Scientist: The target is a bacterial protein, Immunity protein 22, or possibly one domain of it. The site combines strand residues with neighboring loops and helices, and the binder is a 91-residue minibinder.

The target sequence is: MDITPPAPNRKIHVWIGTSEQRDDDAWHSYFDLEGRGCACGFCRDTGVEWFDFDFFSSHYAGDIVDVQQVIGVVPYSDQFDVEINAACEAHGIAQANACFTMVDFDGTTRVGQRYNDLVLVGVFGFAA

The starting binder is: RVTPYYTRYGRRRYETIREDNVLVLYSNSDYYPDYDRVIVYYDDDDNVIDVEYDDAFVDDVEIENGIAYIETEKGVFVIRGDRLKFYPYLN

Co-folded model of the target and the binder:
């Protein structure tokens, strides 16, 4: 019986929004690690040379949906539901068709900035 | 018309396609052909009533209160209605 939630020990960066790209493969090419160094768009935008795909997730819906449906696929979002909803509201995001996330990411980011057409809405703590 | 959702967790791509009371979760990797699929069956109230899988991708399945909990090497998929949520093992 786990009625007392453990203290957060991980952090997740969450980007949410609406991409006009209609090709899923083209949208995901932003994350392609090719060659050595900062080859992909994500690496260039965050100043990293590499990232661990085991800590990465992404979701690309076919249609624009209520943001709650996109939040629902974010790993562990049940632990920061209030915070992520408030963040989306603060950035004026009520509907979305995509998101991506990075757990325990240490690259350079700015909340409110756009990455691959999506907005970094926040960095949320969770326990895992 | 069913619109597929494309989700990535780690190096695997996951796609769900639902028609009526059957949902198919496809899993593939950039390194291997698609050998992994999970078939989820619902009753008329969107409760999961059965889960079939035909390879070693899935370690265990539990169904409780109409929700499927699908344990894999990389984490646990939770399926409630059309919602797919993944809880990766972050080791």
């Amino acid at each position: 019986m786990d009625i007392t939630p453990p203290a957060p020990n991980r952090k997740i960066h969450v980007w949410i929004g609406t991409s006009e790209q209609r090709d899923d493969d083209a949208w995901h090419s932003y994350f392609d690690l090719e060659g050595r160094g900062c080859a992909c768009g994500f690496c260039r935008d965050t100043g990293v040379e590499w990232f661990d795909f085991d800590f990465f997730s992404s979701h690309y819906a076919g249609d624009i949906v209520d943001v709650q449906q996109v939040i629902g696929v974010v790993p562990y979002s049940d632990q920061f539901d209030v915070e992520i909803n408030a963040a989306c509201e603060a950035h004026g995001i009520a509907q979305a068709n995509a998101c991506f996330t990075m757990v325990d990411f240490d690259g350079t980011t700015r909340v409110g900035q756009r990455y691959n057409d999506l907005v970094l809405v926040g960095v949320f703590g969770f326990a895992a | 018309r069913v619109t597929p959702y494309y989700t990535r967790y780690g190096r695997r791509r996951y796609e769900t396609i639902r028609e009526d009371n059957v949902l198919v979760l496809y899993s593939n990797s950039d390194y291997y052909p698609d050998y992994d699929r999970v078939i989820v069956y619902y009753d008329d109230d969107d409760n999961v009533i059965d889960v079939e899988y035909d390879d070693a991708f899935v370690d265990d399945v539990e169904i409780e209160n109409g929700i499927a909990y699908i344990e894999t090497e990389k984490g646990v998929f939770v399926i409630r209605g059309d919602r797919l949520k993944f809880y990766p093992y972050l080791n």

How do they meet?

Colleague: The binder's first strand pairs with the backbone of target Phe56, Ser58 and Tyr60. Its ninth strand lies along the target from Gly72 to Asp78, and the following loop reaches target Phe55, Val103 and Phe126. All structures and effects on binding here are computed, not measured.

Scientist: Call the best design so far the parent. What does the mutant E15I/I49Y/L90D do?

Colleague: It greatly underperforms the parent in silico and cannot be placed reliably on the target. Binder Glu15 and Ile49 have no steady target contacts, whereas loop residue Leu90 rests against target Arg10, Phe55, Val103 and Phe126. Putting a carboxylate in that largely nonpolar patch is the likeliest problem.

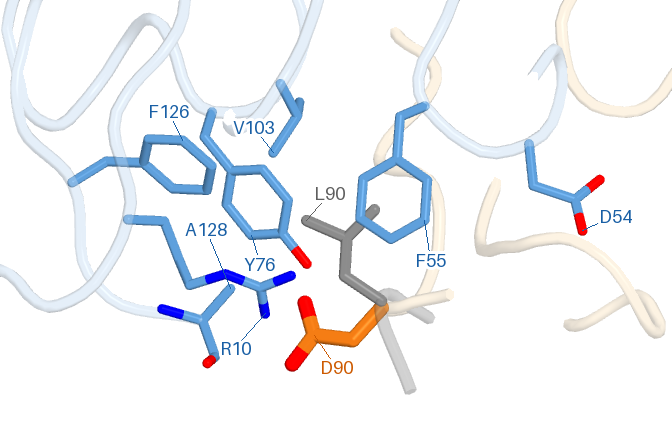
L90D laid onto the parent's pose, with the old side chain gray, the new one orange and target residues, including Phe55, Val103 and Phe126, blue. Dashes in these pictures mark polar contacts in a single prediction; the text follows the consensus of the predictions, so the two can differ.

Scientist: What about V2I/T7S/R8Y, in the first strand?

Colleague: Predicted stability is about the same, so the parent stays. Serine keeps threonine's hydroxyl and its hydrogen bond to target His59. Tyrosine, like arginine, lies against target His28 and pairs with the Ser58 backbone. Binder position 2 stays off the interface, and Tyr9 loses its hydrogen bond to target Val73.

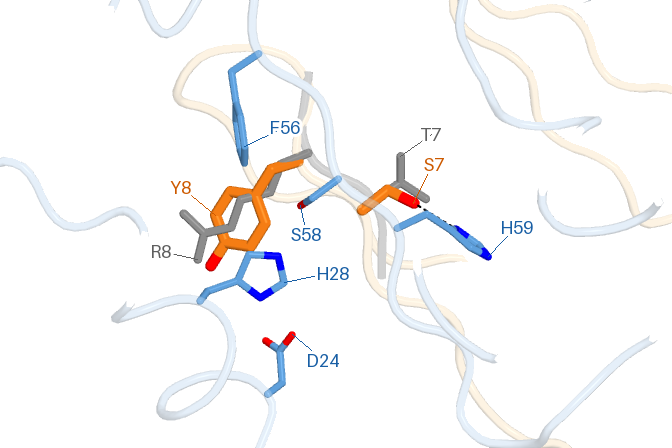
R8Y and T7S near target His28, Ser58 and His59.

Scientist: And Y5M/Y9W, in the same strand?

Colleague: It roughly matches the parent in silico and is not kept. Methionine retains target His59 but loses Ala61. Tryptophan adds contact with target Phe56 but lacks the hydrogen bond to Val73, and binder Lys85 loses its salt bridge to target Asp78. Gains and losses may cancel.

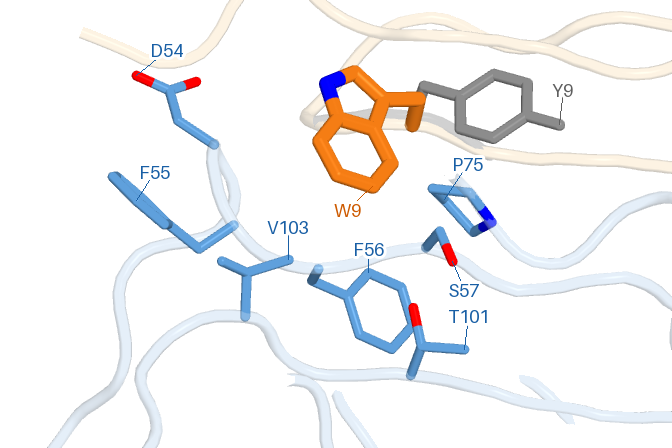
Y9W beside target Phe56, Ser57 and Pro75.

Scientist: How does P4N/R13Y fare?

Colleague: It is predicted to destabilize the complex, and its placement is uncertain. Binder Pro4 only grazes target Gly62, but Arg13, in the second strand, forms salt bridges with target Asp24 and Asp25. Neutral tyrosine cannot replace those, which may explain the decline.

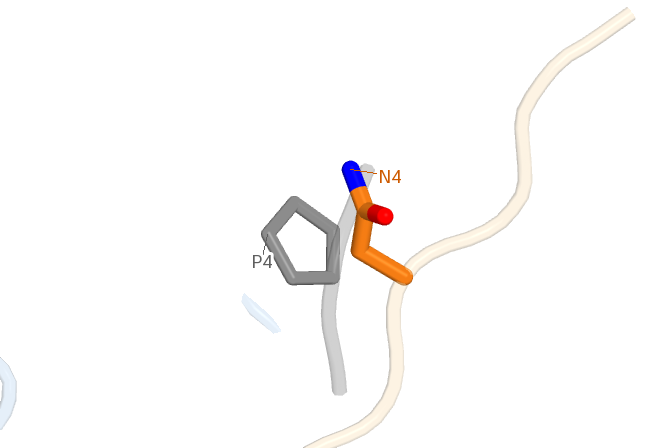
P4N, with no target residue close enough to be drawn.

Scientist: What happens with the loop mutations D55P/L90F?

Colleague: This mutant outperforms the parent in silico, and both mutations carry forward. Binder position 55 has no steady contact before or after. Phe90 gives up leucine's backbone hydrogen bond to target Arg10, but still contacts Arg10, Phe55, Val103 and Phe126, and now reaches Ala128. The ring probably fills this nonpolar patch more completely.

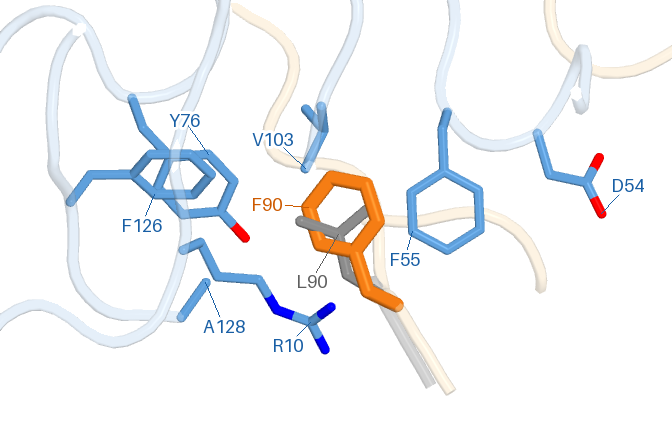
L90F among target Arg10, Phe55, Val103, Phe126 and Ala128.

Scientist: On that new parent, what does P4R/I17T/F90L do?

Colleague: It underperforms in silico. Binder positions 4 and 17 remain off the interface, while returning to leucine loses target Ala128. Elsewhere, binder Lys85 gains contact with target Val73, and binder Tyr87 loses its packing against target Asp78. The result fits a preference for phenylalanine without isolating it.

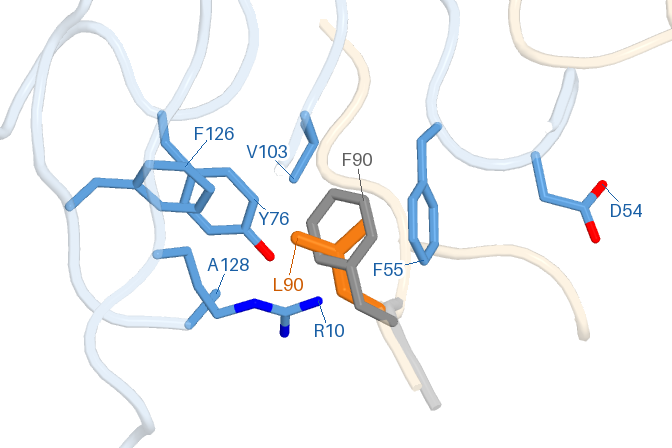
F90L near target Phe55, Phe126 and Ala128.

Scientist: And T3I/R8Y/I49Y?

Colleague: The prediction is essentially unchanged, and the parent stays. Binder Tyr8 keeps arginine's contact with target His28, adding a hydrogen bond to Asp24 and backbone pairing with Ser58. Binder Ile3 just brushes target Asp63, and binder Tyr49 has no steady partner. The added bonds bring no evident benefit.

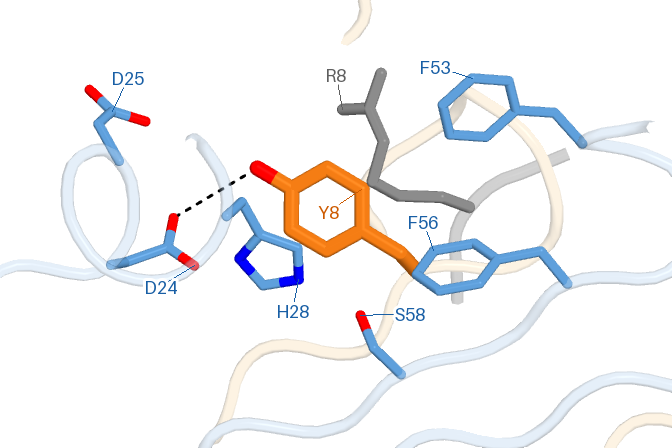
R8Y beside target Asp24, His28 and Ser58.

Scientist: What comes of E62Y/F90A?

Colleague: It is predicted to destabilize the complex severely, leaving no dependable binding arrangement. Binder Glu62, in the sixth strand, has no steady target contact, so I suspect Ala90. A methyl group cannot cover the surface that the ring does.

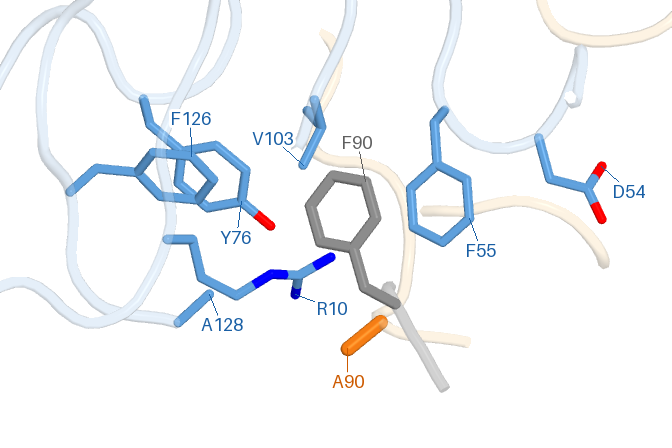
F90A with target Phe55, Val103 and Phe126.

Scientist: How about R11W/F90L?

Colleague: The pair underperforms in silico. In a binder loop, Trp11 gains contact with target Phe53, where arginine has no steady partner. Binder Leu90 regains its backbone hydrogen bond to target Arg10 but loses Phe55 and Ala128. The lost packing seems to outweigh both gains.

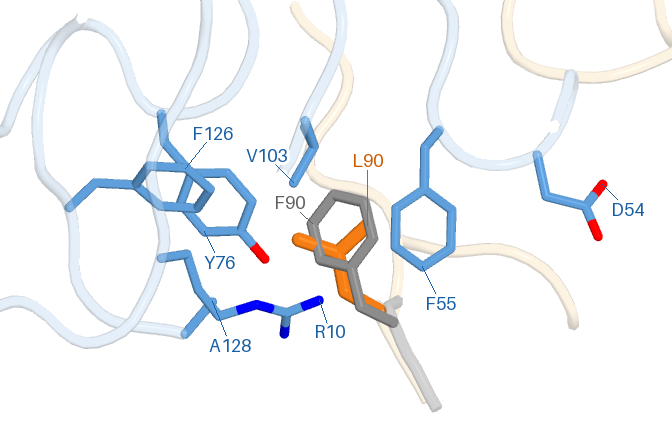
F90L near target Arg10, Phe55 and Ala128.

Scientist: What does K85Y/F86Y/Y87Q do in the ninth strand?

Colleague: It underperforms by a wide margin in silico, with no trustworthy placement. In the parent, Lys85 hydrogen-bonds to target Ser77 and forms a salt bridge with Asp78. Binder Tyr87 lies against target Tyr76 and hydrogen-bonds to Asp78, while binder Phe86 hardly reaches the target. Removing the charge at 85 and the ring at 87 plausibly loosens this side of the interface.

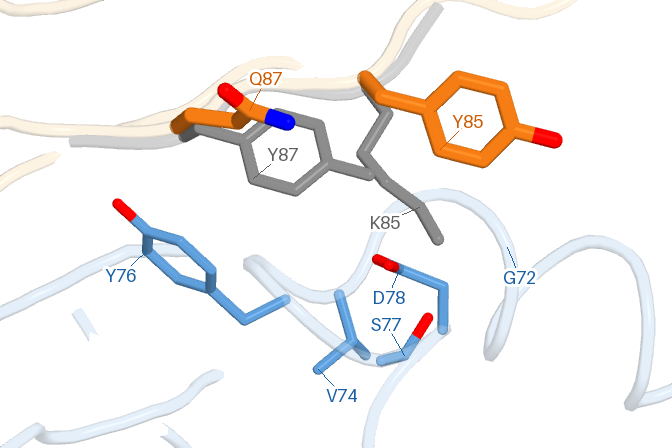
K85Y and Y87Q laid onto the parent's pose near target Tyr76, Ser77 and Asp78.

Scientist: And Y6H/K74H?

Colleague: It comes out about level in silico and is not adopted. Binder Tyr6 hydrogen-bonds through its backbone to target His59, and the histidine pairs with the backbone of target Tyr60 instead. Such bonds need no particular side chain, which may explain the tolerance. Binder loop position 74 stays out of contact.

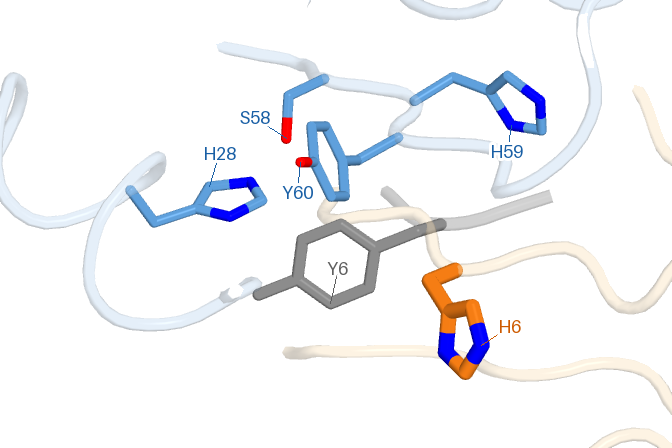
Y6H beside target His59 and Tyr60.

Scientist: What about Y5H/Y9Q/F90W?

Colleague: These are predicted to destabilize the complex greatly, and the mutant's position is unresolved. The parent's Tyr5 and Tyr9 rest on target His59 and Ser57, respectively, and smaller polar replacements may cover them less well. Tryptophan may also be too bulky for the patch that holds binder Phe90. The effects cannot be separated.

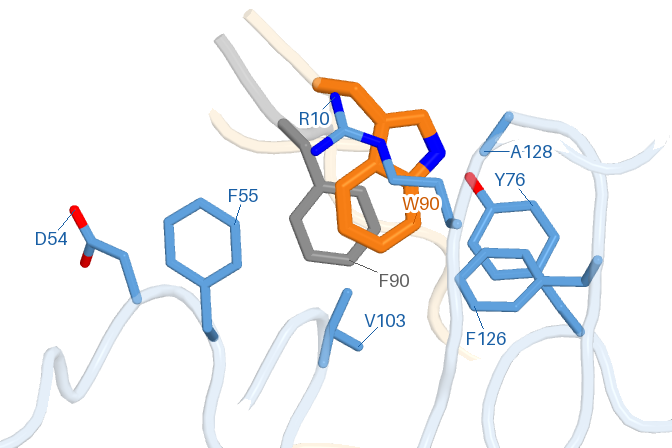
F90W laid onto the parent's pose among target Phe55, Val103 and Phe126.

Scientist: How does Y6F/F90I compare?

Colleague: It underperforms heavily in silico. Binder Phe6 keeps the backbone bond to target His59 and adds one to Tyr60. Binder Ile90 loses only target Ala128. A side chain that branches near the backbone may fit less well than a flat ring, but the contacts don't explain so large a drop.

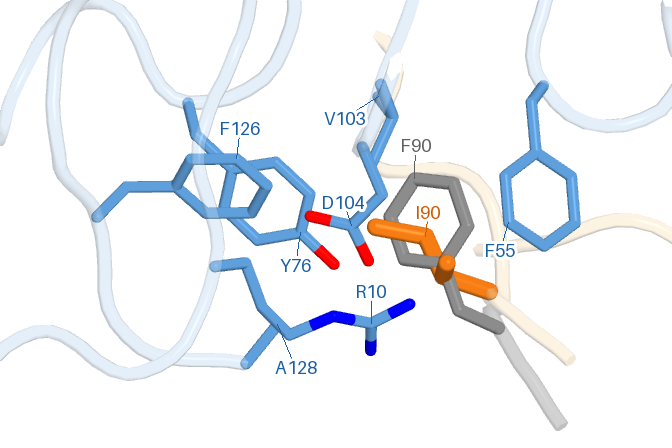
F90I near target Val103, Phe126 and Ala128.

Scientist: What happens with P4K/T7Q/V24T?

Colleague: It is predicted to stabilize the complex greatly, and all three mutations enter the parent. Where binder Thr7 only skims target Ser58, Gln7 lies against Ser58 and His59 and hydrogen-bonds to His59. Its neighbors gain too: binder Tyr6 settles against target Asp24 and Tyr60, and binder Arg8 adds a backbone hydrogen bond to target Ser58.

Binder Lys4 merely brushes target Ala61 and Gly62, and Thr24, in the binder's third strand, makes no steady contact. Glutamine's longer polar side chain may seat the first strand better, though the other mutations could contribute.

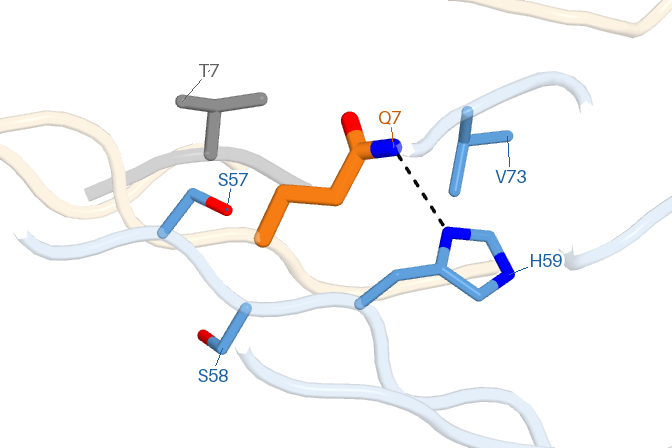
T7Q beside target Ser57, Ser58, His59 and Val73.

Scientist: From there, what does L84Y/Y87T/F90M do?

Colleague: It sharply underperforms in silico and has no reliable placement. Binder Leu84 only grazes target Val73, so the lost rings are likelier causes. Threonine is probably too short to reproduce binder Tyr87's contacts with target Tyr76 and Asp78. Flexible methionine may poorly replace binder Phe90, which in this parent also touches target Tyr76.

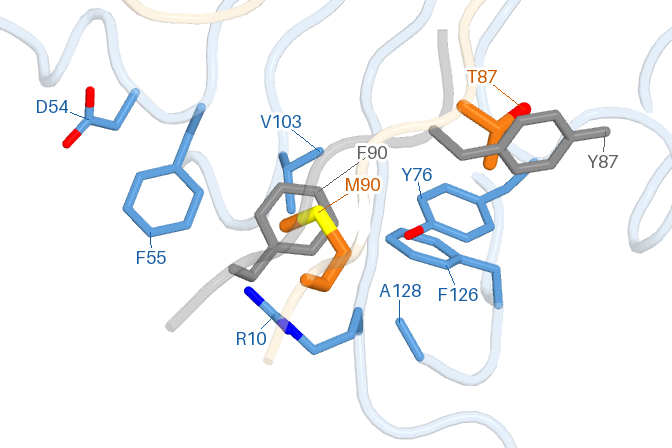
F90M and Y87T with target Phe55, Tyr76 and Phe126.

Scientist: And T3I/Q7A/R8Y?

Colleague: A large destabilization is predicted. Binder Ala7 loses the hydrogen bond to target His59 and most of glutamine's packing. Binder Tyr8 keeps target His28 and Phe56 but loses the salt bridge that Arg8 now makes with target Asp32. Binder Ile3 has no steady contact, and packing against target Tyr60 and Val73 also recedes. Since T3I and R8Y are tolerated together in an earlier parent, Q7A is the leading suspect, although arginine may matter more here.

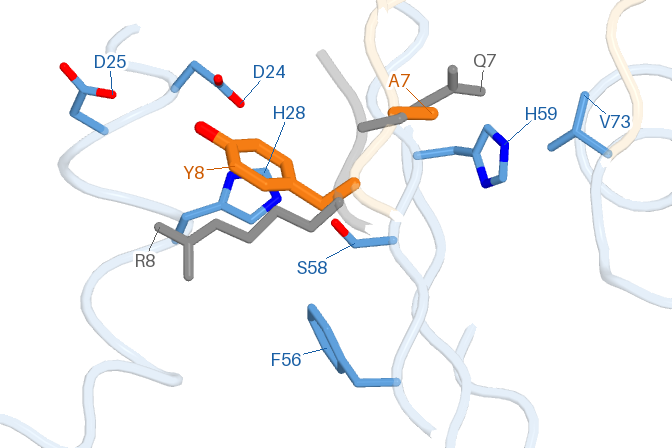
R8Y and Q7A near target His28, Phe56, Ser58 and His59.

Scientist: How does R11F/K85L/F90I fare?

Colleague: In silico it underperforms badly, with its position uncertain. Binder Arg11 scarcely meets target Phe53. Leucine cannot make binder Lys85's polar bonds to target Ser77 and Asp78, and isoleucine again removes the ring at 90. Either loss could be responsible.

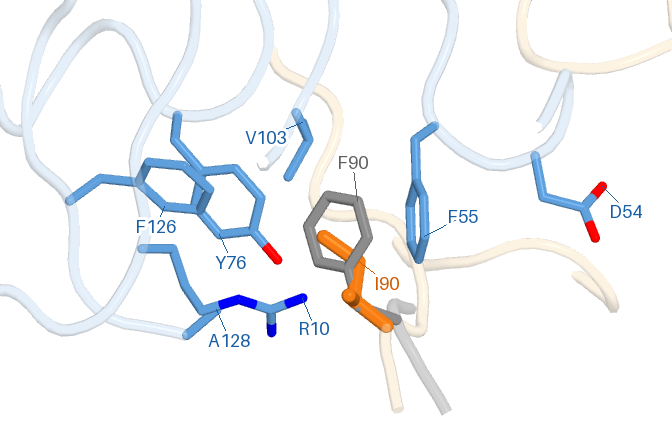
F90I with target Arg10, Phe55 and Tyr76.

Scientist: What about R8S/F86M/F90Q?

Colleague: This mutant is predicted to destabilize the complex strongly. Binder Ser8 keeps its backbone bonds to target Ser58 but loses His28, Phe56 and the Asp32 salt bridge. Binder Gln90 trades all the ring's packing for a hydrogen bond to target Arg10, and position 86 still only skims target Pro75. Binder Arg13 gains target His28, while binder Tyr87 loses packing against target Asp78. Hydrogen bonds apparently cannot make up for the lost side-chain contacts.

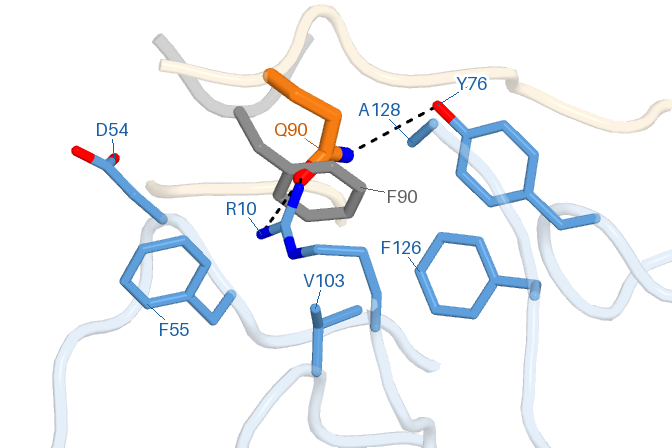
F90Q among target Arg10, Phe55, Val103 and Phe126.

Scientist: Which design is best overall?

Colleague: The one carrying P4K/T7Q/V24T/D55P/L90F, which far outperforms the start in silico and has a confidently predicted interface.

Its sequence is: RVTKYYQRYGRRRYETIREDNVLTLYSNSDYYPDYDRVIVYYDDDDNVIDVEYDPAFVDDVEIENGIAYIETEKGVFVIRGDRLKFYPYFN

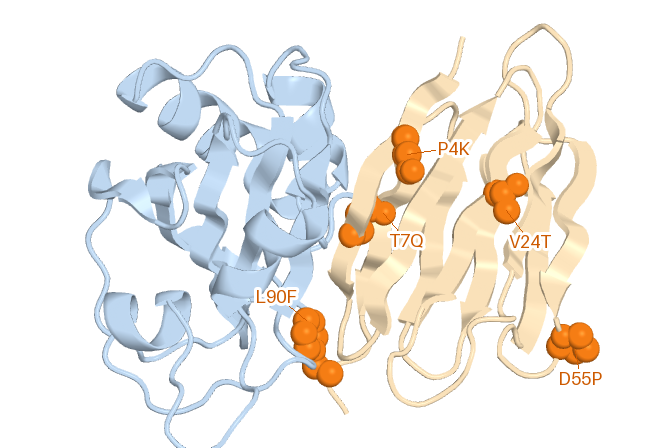
The whole final complex, with the target pale blue, the binder pale orange and side chains that differ from the start as orange spheres.

Scientist: So what does this target want from a binder?

Colleague: The predictions favor three features, each inferred from mutations made in combination. One is a first strand paired with the backbone of target Ser58 and Tyr60. It carries glutamine at 7 to hydrogen-bond with target His59, and a large side chain at 8 to cover target His28, with arginine also reaching Asp32. Binder positions 5, 6 and 9 tolerate some substitution.

Another is a ninth strand that complements target Tyr76, Ser77 and Asp78, through a positive lysine at 85, a hydrogen-bonding aromatic tyrosine at 87, and Pro88 nestled against target Pro75 and Tyr76.

The third is phenylalanine at 90, spanning target Phe55, Val103, Phe126 and Ala128. Leucine is predicted to be second best, and every mutant with another replacement there underperforms greatly in silico. The predictions argue against changing that ring, shortening positions 7 and 8 of the final design, or removing the binder's partners for target Asp78.